Minibinder mutations against a bacterial acyl carrier protein

The binder covered a patch of short helical stretches and adjoining loops on a bacterial acyl carrier protein. This surface was made largely of small side chains, along with a valine, a tyrosine and several acidic residues. All structures here were predicted, and each verdict on binding came from a computed rating of the interface rather than a measurement.

Target sequence: MSASQQPPTSSADATAREISEWLKKYMSELLSLPASDINTATTFDRYGLDSSAAVGMTGDLGDWLGIEVDTAAPYEHPTIEKLSRALASDKRLLARRAAQAGKATGS

Starting design, a 70-residue minibinder: SLSLDELKREDPEEFERRFEEFLAENGIDPDAEDEAQEALSRFARQNPEYGAFLWYFLGLRRERAEAAAA

Predicted structure:
Amino acid sequence: MSASQQPPTSSADATAREISEWLKKYMSELLSLPASDINTATTFDRYGLDSSAAVGMTGDLGDWLGIEVDTAAPYEHPTIEKLSRALASDKRLLARRAAQAGKATGS
Amino acid sequence: SLSLDELKREDPEEFERRFEEFLAENGIDPDAEDEAQEALSRFARQNPEYGAFLWYFLGLRRERAEAAAA
Repeated sequence: MSASQQPPTSSADATAREISEWLKKYMSELLSLPASDINTATTFDRYGLDSSAAVGMTGDLGDWLGIEVDTAAPYEHPTIEKLSRALASDKRLLARRAAQAGKATGS
Repeated sequence: SLSLDELKREDPEEFERRFEEFLAENGIDPDAEDEAQEALSRFARQNPEYGAFLWYFLGLRRERAEAAAA
């Protein structure tokens, strides 16, 4: 099942959903839990994610998104829901995706 | 060996001493809060273990902001 399907409301909502699904998969693998058991409103620290693991997650997330994710981000946005929405509105991510959309039409 | 996250839990006085030494060794002024956070963020980006120092500092900023609002 493809995670890249477009939602009906907006591209920001689609991006937030995409990031949320990535984070659920990441947490699922890290905690050895099914992704369906990951509650996007539960705080990272309640799942036992310490600061070094959370910072490591920002590195992996940034590699995937193609932007540098602030190492403070999981502290400031301490749930999958909050973090995914914050990143979906990130101006650098929006600019990068706009550039990639233009580049894809030129290939 | 003891990670910085483990040290913070098991010996918070020693963790605080190491935090203060880290700031001094790297010329990080904790009173210049935006600049200090940026520096700590750069260290954490290079080595996630320093996330413990970054997040401790973020907690201190939150406490200071809450005290100022009272």

The binder met the target mainly through its fourth helix, with additions from its first and third. Each round was built on the current lead, initially the starting design, and compared with it.

Round 1 put phenylalanine in place of Leu54, in the binder's fourth helix, and the calculation strongly disfavored it. Leucine had rested against target Thr71. The ring reached target Ala72 as well, and binder Ser41 gained a hydrogen bond to Thr71. These added contacts did not explain the result.

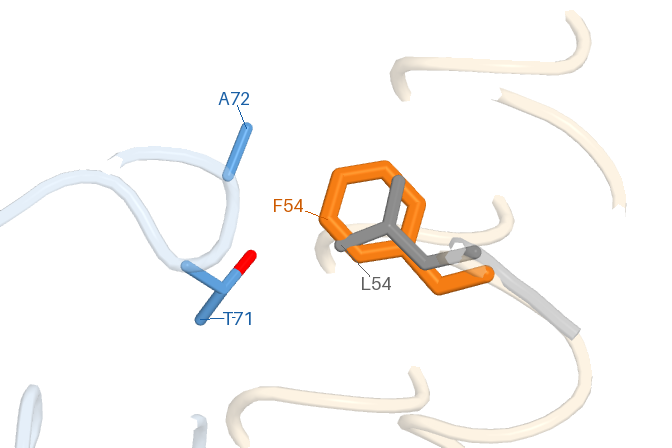
Phenylalanine in place of binder Leu54 beside Thr71 and Ala72, with the old side chain gray, the new one orange and target residues blue. Here and below, any dashes link polar atoms that lie close in one sampled model; some don't hold up in repeat predictions, and the text doesn't count them.

Round 2 combined alanine in place of Asp5, serine in place of Ala52, isoleucine in place of Gly59 and methionine in place of Arg62. The set was heavily disfavored, and the binder could not be placed reliably. In the lead, Asp5 hydrogen-bonded to target Ser51 and the Ser52 backbone, which an alanine side chain cannot do. The backbones of binder Ala52 and Gly59 bonded to target Ser51 and Tyr75 respectively, and Arg62 lay against Tyr75. No single mutation could be blamed.

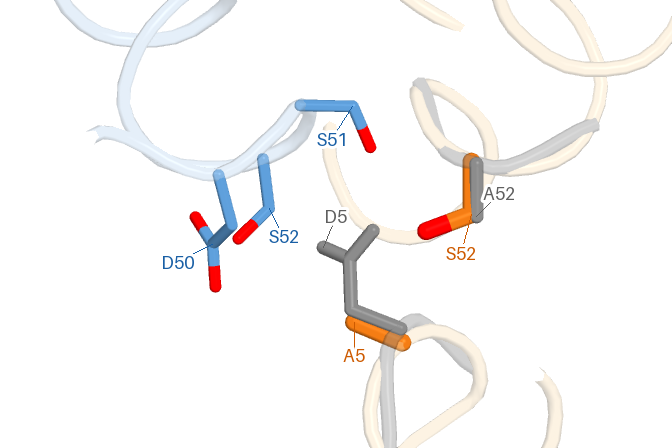
Alanine in place of binder Asp5 and serine in place of Ala52, overlaid on the lead's pose near target Asp50, Ser51 and Ser52.

In round 3, alanine in place of binder Gly51 was disfavored. Glycine had only grazed target Ser51 and Val55, whereas the new methyl group sat against both. Binder Pro48 gained a backbone hydrogen bond to target Ser52 but lost touch with Val55 and Gly56, so in this setting the methyl may have displaced the start of the helix.

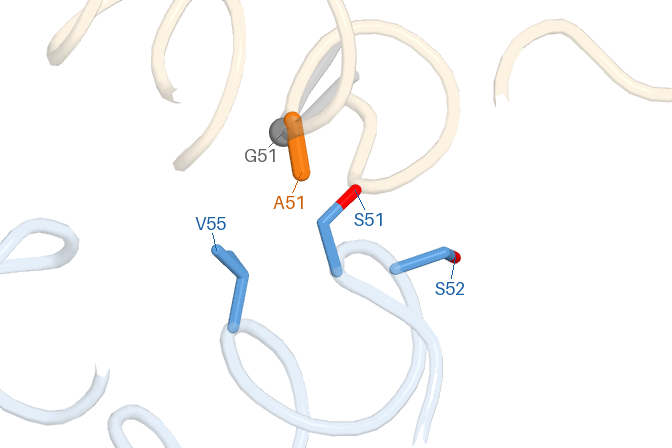
Alanine in place of binder Gly51, with target Ser51, Ser52 and Val55.

Round 4 introduced tyrosine in place of Asp5, aspartate in place of Arg45, tyrosine in place of Leu54 and phenylalanine in place of Trp55. The calculation came down hard against them and gave no dependable arrangement of the complex. Binder Arg45 had formed a salt bridge with target Glu68, which aspartate would be expected to repel. Phenylalanine also lacked the ring NH with which Trp55 could bond to the target's Thr71 backbone. Either might have contributed.

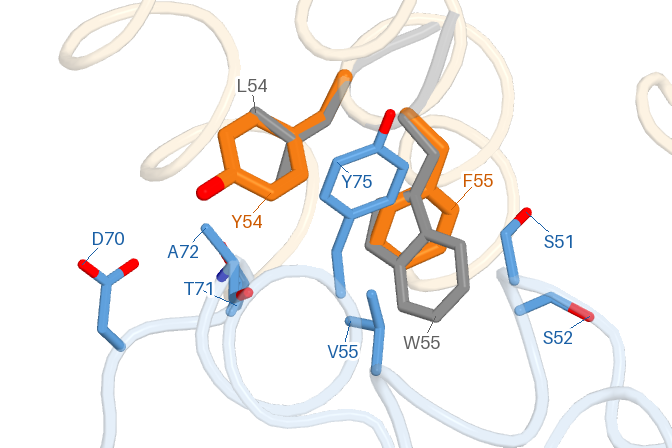
Phenylalanine in place of binder Trp55 and tyrosine in place of Leu54, overlaid on the lead's pose near target Ser51, Val55, Thr71, Ala72 and Tyr75.

Arginine in place of binder Pro48, in round 5, was neither favored nor disfavored. Proline had covered target Ser52, Val55 and Gly56, while arginine kept only Val55, and binder Trp55 lost its hydrogen bond to the Thr71 backbone. The position appeared tolerant despite these losses, but the mutation was not kept.

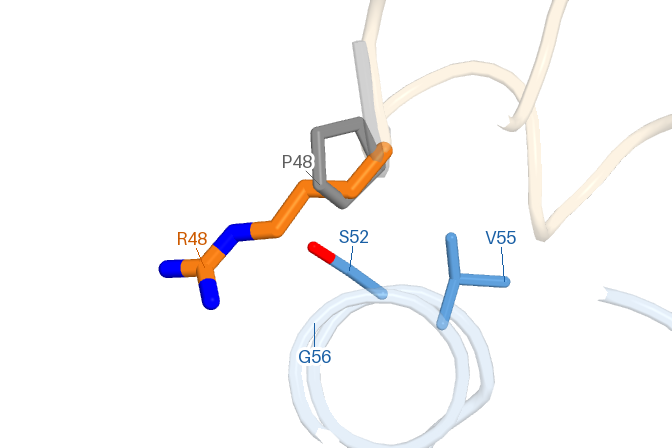
Arginine in place of binder Pro48, with target Ser52, Val55 and Gly56.

Round 6 tried tyrosine in place of Asp5, tyrosine in place of Arg45, histidine in place of Leu54 and lysine in place of Arg62. This variant was strongly disfavored, with its position on the target left uncertain. It removed both the carboxylate that bonded to the target's serines and the charge that paired with Glu68, though the cost of each remained unknown.

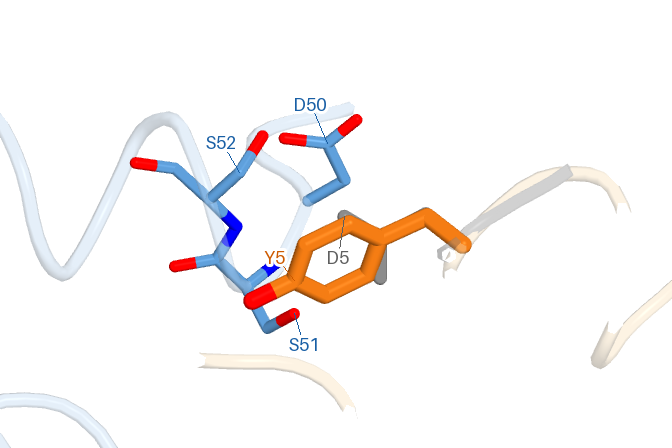
Tyrosine in place of binder Asp5, overlaid on the lead's pose beside target Asp50, Ser51 and Ser52.

Round 7 brought glutamate in place of Asp5, isoleucine in place of Leu54, tyrosine in place of Trp55 and asparagine in place of Gly59, a combination the calculation disfavored. Binder Glu5 still bonded to target Ser51 but not Ser52, and Ile54 hardly reached target Thr71. Tyr55 kept the bond to the Thr71 backbone while giving up target Pro74. Binder Asn59 and Arg62 hydrogen-bonded to target Tyr75, and binder Ser41 to Thr71. The lost contacts may have outweighed the new bonds.

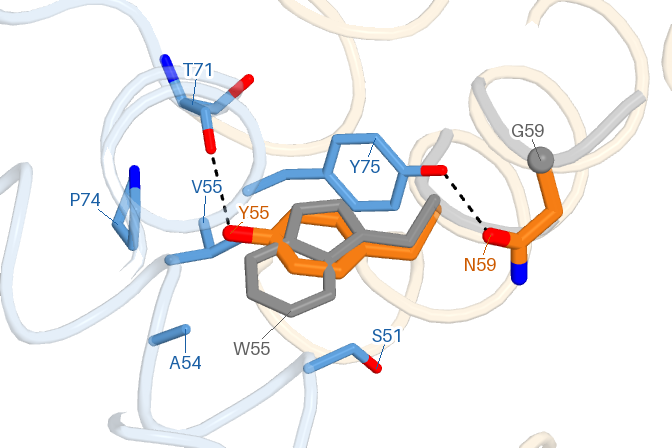
Tyrosine in place of binder Trp55 and asparagine in place of Gly59, with target Ser51, Ala54, Val55, Thr71, Pro74 and Tyr75.

With methionine in place of binder Gly51, round 8 was sharply disfavored. No trustworthy docking emerged. Glycine had faced target Ser51 and Val55 at close range, and a long side chain probably could not fit between the helices.

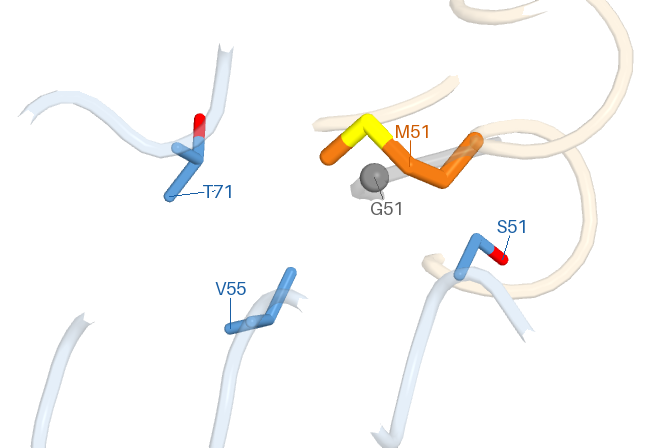
Methionine in place of binder Gly51, with target Ser51, Val55 and Thr71.

Round 9 joined glutamate in place of Arg45, threonine in place of Gly51, phenylalanine in place of Leu54 and phenylalanine in place of Trp55. The calculation strongly disfavored the group and could not settle on a binding mode. Possible causes included an acid facing target Glu68, a branched residue crowding target Val55 and the loss of a hydrogen-bond donor near target Thr71.

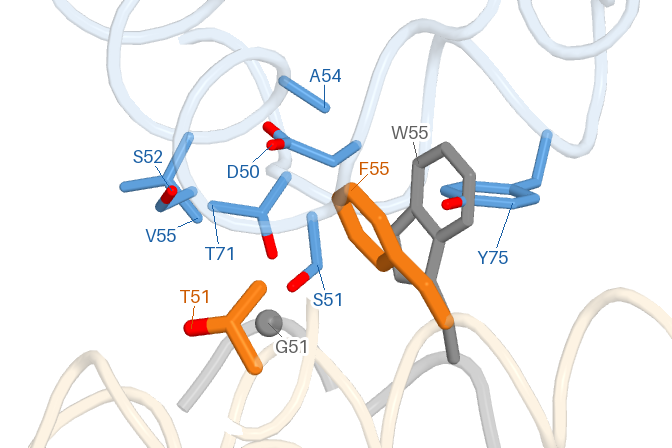
Phenylalanine in place of binder Trp55 and threonine in place of Gly51, with target Ser51, Ala54, Val55, Thr71 and Tyr75.

Round 10 put tyrosine in place of binder Trp55 by itself, and the calculation favored it. Like tryptophan, tyrosine lay against target Ser51, Ala54 and Tyr75 and hydrogen-bonded to the Thr71 backbone. It traded target Pro74 for Val55, while binder Ala52 lost its backbone bond to Ser51. The slimmer ring may have fitted better while still supplying a donor. This design became the current lead, which suggested that round 7 had been held back by its other mutations.

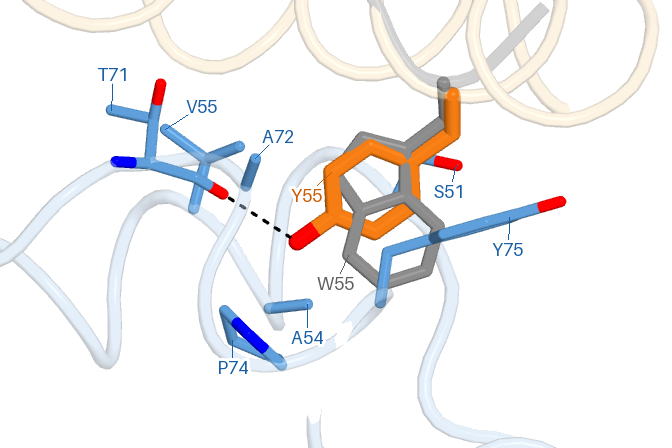
Tyrosine in place of binder Trp55, with target Ser51, Ala54, Val55, Thr71, Pro74 and Tyr75.

Tyrosine in place of binder Arg62, in round 11, was heavily disfavored. Both side chains leaned on target Tyr75, so the contacts offered no explanation. Arginine's flexibility, or its positive charge near an acidic surface, may have mattered.

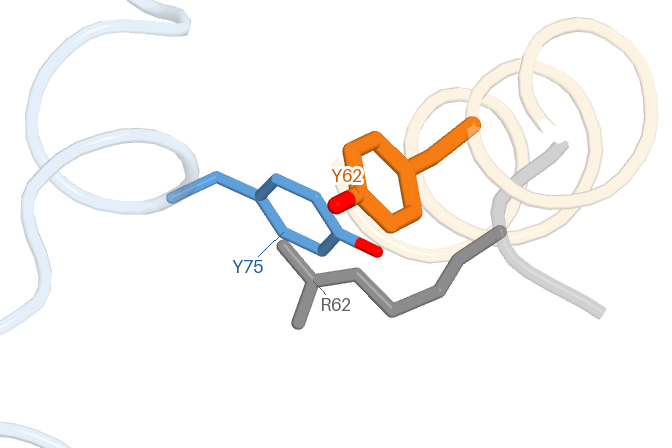
Tyrosine in place of binder Arg62, beside target Tyr75.

Round 12 placed valine in place of binder Pro48, and the calculation had no real preference. Valine touched target Ser52 and Val55 just as proline did in the current lead, consistent with one compact nonpolar group standing in for another. Proline stayed.

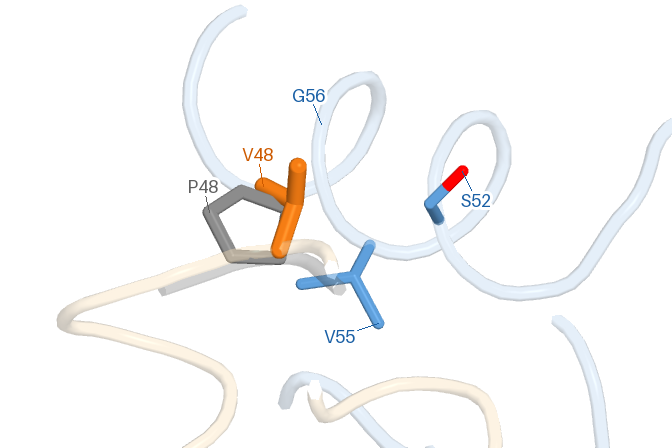
Valine in place of binder Pro48, with target Ser52, Val55 and Gly56.

Round 13 had phenylalanine in place of Asp5, methionine in place of Gln37, leucine in place of Ala44 and tyrosine in place of Arg62. It was strongly disfavored, and the modelled placement was unreliable. Phenylalanine could not reproduce Asp5's bonds to target Ser51 and Ser52. In the binder's third helix, Ala44 had sat against target Val55 and Thr71, while Gln37 only skimmed Ala72 and Glu76. Tyr62 had already fared badly alone, so little could be learned about the others.

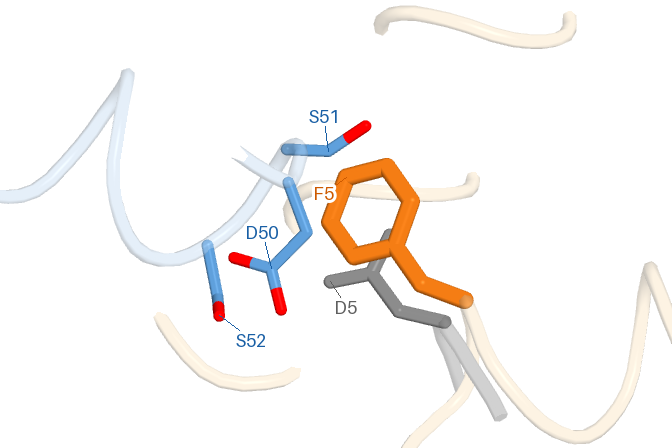
Phenylalanine in place of binder Asp5, overlaid on the lead's pose near target Asp50, Ser51 and Ser52.

Round 14 combined leucine in place of Phe43, lysine in place of Pro48, alanine in place of Gly51 and phenylalanine in place of Leu54. The calculation favored the set, and all four were carried into the new lead. Binder Lys48 spanned target Ser52, Val55 and Gly56, and Ala51 nestled against target Ser51 and Val55. Phe54 covered target Thr71 and Ala72, as leucine by then did, and position 43 had no consistent target contact before or after. Binder Ser41 gained a hydrogen bond to Thr71, while Asp5 lost its bonds to Ser52 and its packing against Asp50.

Ala51 and Phe54 had each been disfavored alone in the starting design, so their effects seemed to depend on their neighbors. Lysine may have maintained contacts that proline lost beside Ala51, but no mutation could be credited individually.

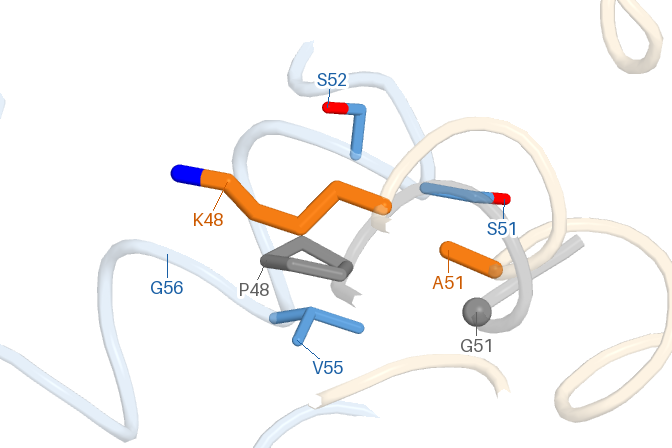
Lysine in place of binder Pro48 and alanine in place of Gly51, with target Ser51, Ser52, Val55 and Gly56.

Round 15 used valine in place of Ser41, asparagine in place of Lys48, arginine in place of Ala51 and phenylalanine in place of Leu58. The calculation was strongly against it and found no credible way to seat the binder. Valine lacked serine's hydroxyl for target Thr71, and arginine was probably too large for the gap at target Ser51 and Val55. The ring at 58 might also have disturbed the fit that leucine had against target Ala72 and Tyr75.

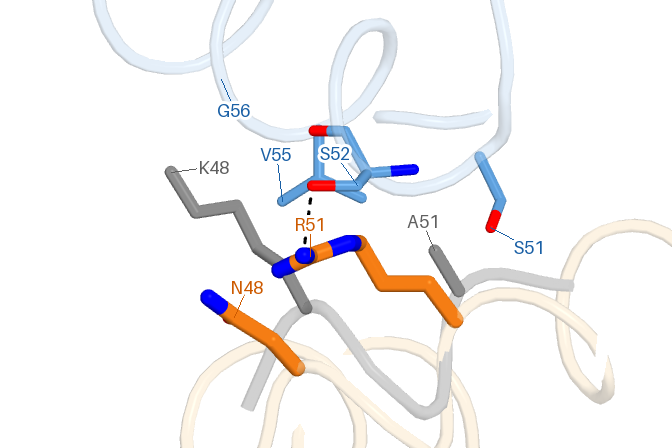
Arginine in place of binder Ala51 and asparagine in place of Lys48, with target Ser51, Ser52, Val55 and Gly56.

Round 16 made asparagine in place of Asp5, aspartate in place of Ser41, leucine in place of Ala44 and glycine in place of Arg62, a set that was sharply disfavored. Binder Asn5 bonded to target Ser51 and Ser52 without aspartate's like charge beside Asp50, and Leu44 made fuller contact with target Val55. However, Asp41, though still bonded to Thr71, brought a negative charge near target Asp70. Gly62 all but left target Tyr75, and binder Lys48 lost target Ser52. These drawbacks may have dominated.

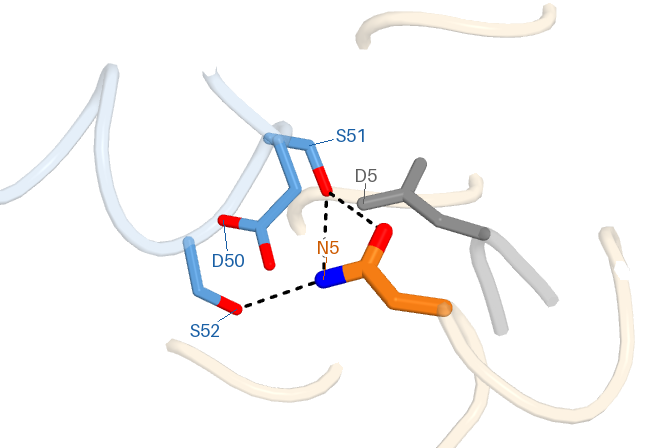
Asparagine in place of binder Asp5, with target Asp50, Ser51 and Ser52.

In round 17, glutamate in place of binder Phe54 was heavily disfavored. It touched and hydrogen-bonded to target Thr71, but gave up Ala72 and sat close to the like charge of Asp70. Binder Asp5 also lost its bond to the target's Ser51 backbone. Repulsion and lost nonpolar cover plausibly outweighed gains elsewhere, such as binder Arg45 regaining contact with target Glu68.

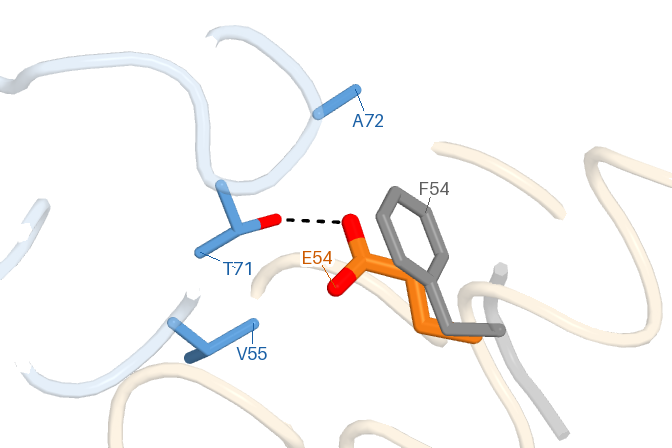
Glutamate in place of binder Phe54, with target Val55, Thr71 and Ala72.

Threonine in place of binder Ala51, in round 18, was strongly disfavored by the calculation. The binder no longer had a well-defined position. Alanine already touched target Ser51 and Val55, and the branched side chain probably exceeded the space, as methionine had seemed to.

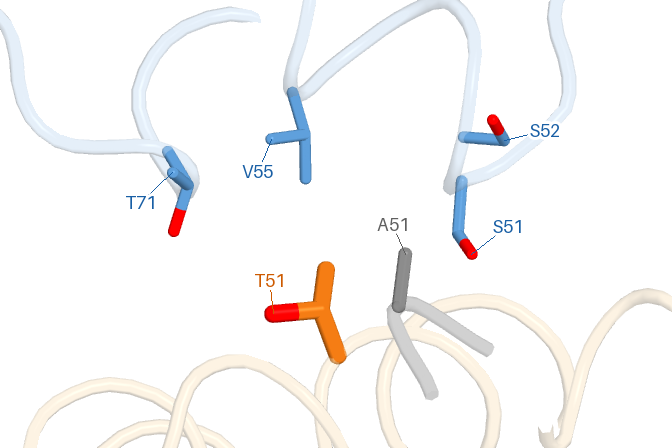
Threonine in place of binder Ala51, with target Ser51, Ser52, Val55 and Thr71.

The best design overall was the round 14 lead, carrying Leu43, Lys48, Ala51, Phe54 and Tyr55. The calculation favored it by a wide margin over the start and modelled its interface with confidence.

Final design: SLSLDELKREDPEEFERRFEEFLAENGIDPDAEDEAQEALSRLARQNKEYAAFFYYFLGLRRERAEAAAA

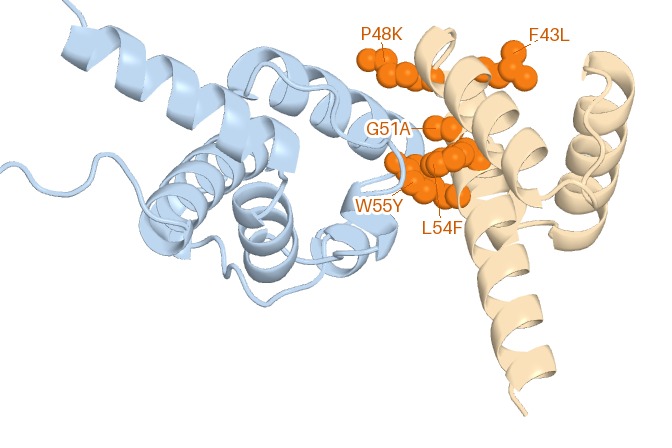
The whole final complex, with the target pale blue, the binder pale orange and side chains that differ from the start as orange spheres.

The predictions favored a binder helix lying close against target Ser51, Val55, Thr71, Ala72 and Tyr75. At binder position 55 they preferred an aromatic ring able to donate a hydrogen bond to the Thr71 backbone, with tyrosine ahead of tryptophan. Position 51 needed glycine or alanine, and position 54 a nonpolar side chain over Thr71 and Ala72, although alanine and phenylalanine were favored only within a combination. Position 48 was more permissive, accepting proline, valine, arginine or lysine. Binder Leu58 and Arg62 covered target Tyr75, while Asp5 and Ser41 supplied hydrogen bonds to target Ser51 and Thr71; of these, only Arg62 was tested alone. The predictions argued against anything larger than alanine at 51, acidic side chains near target Asp70, and tyrosine at 62. Added contacts alone were a poor guide to predicted binding.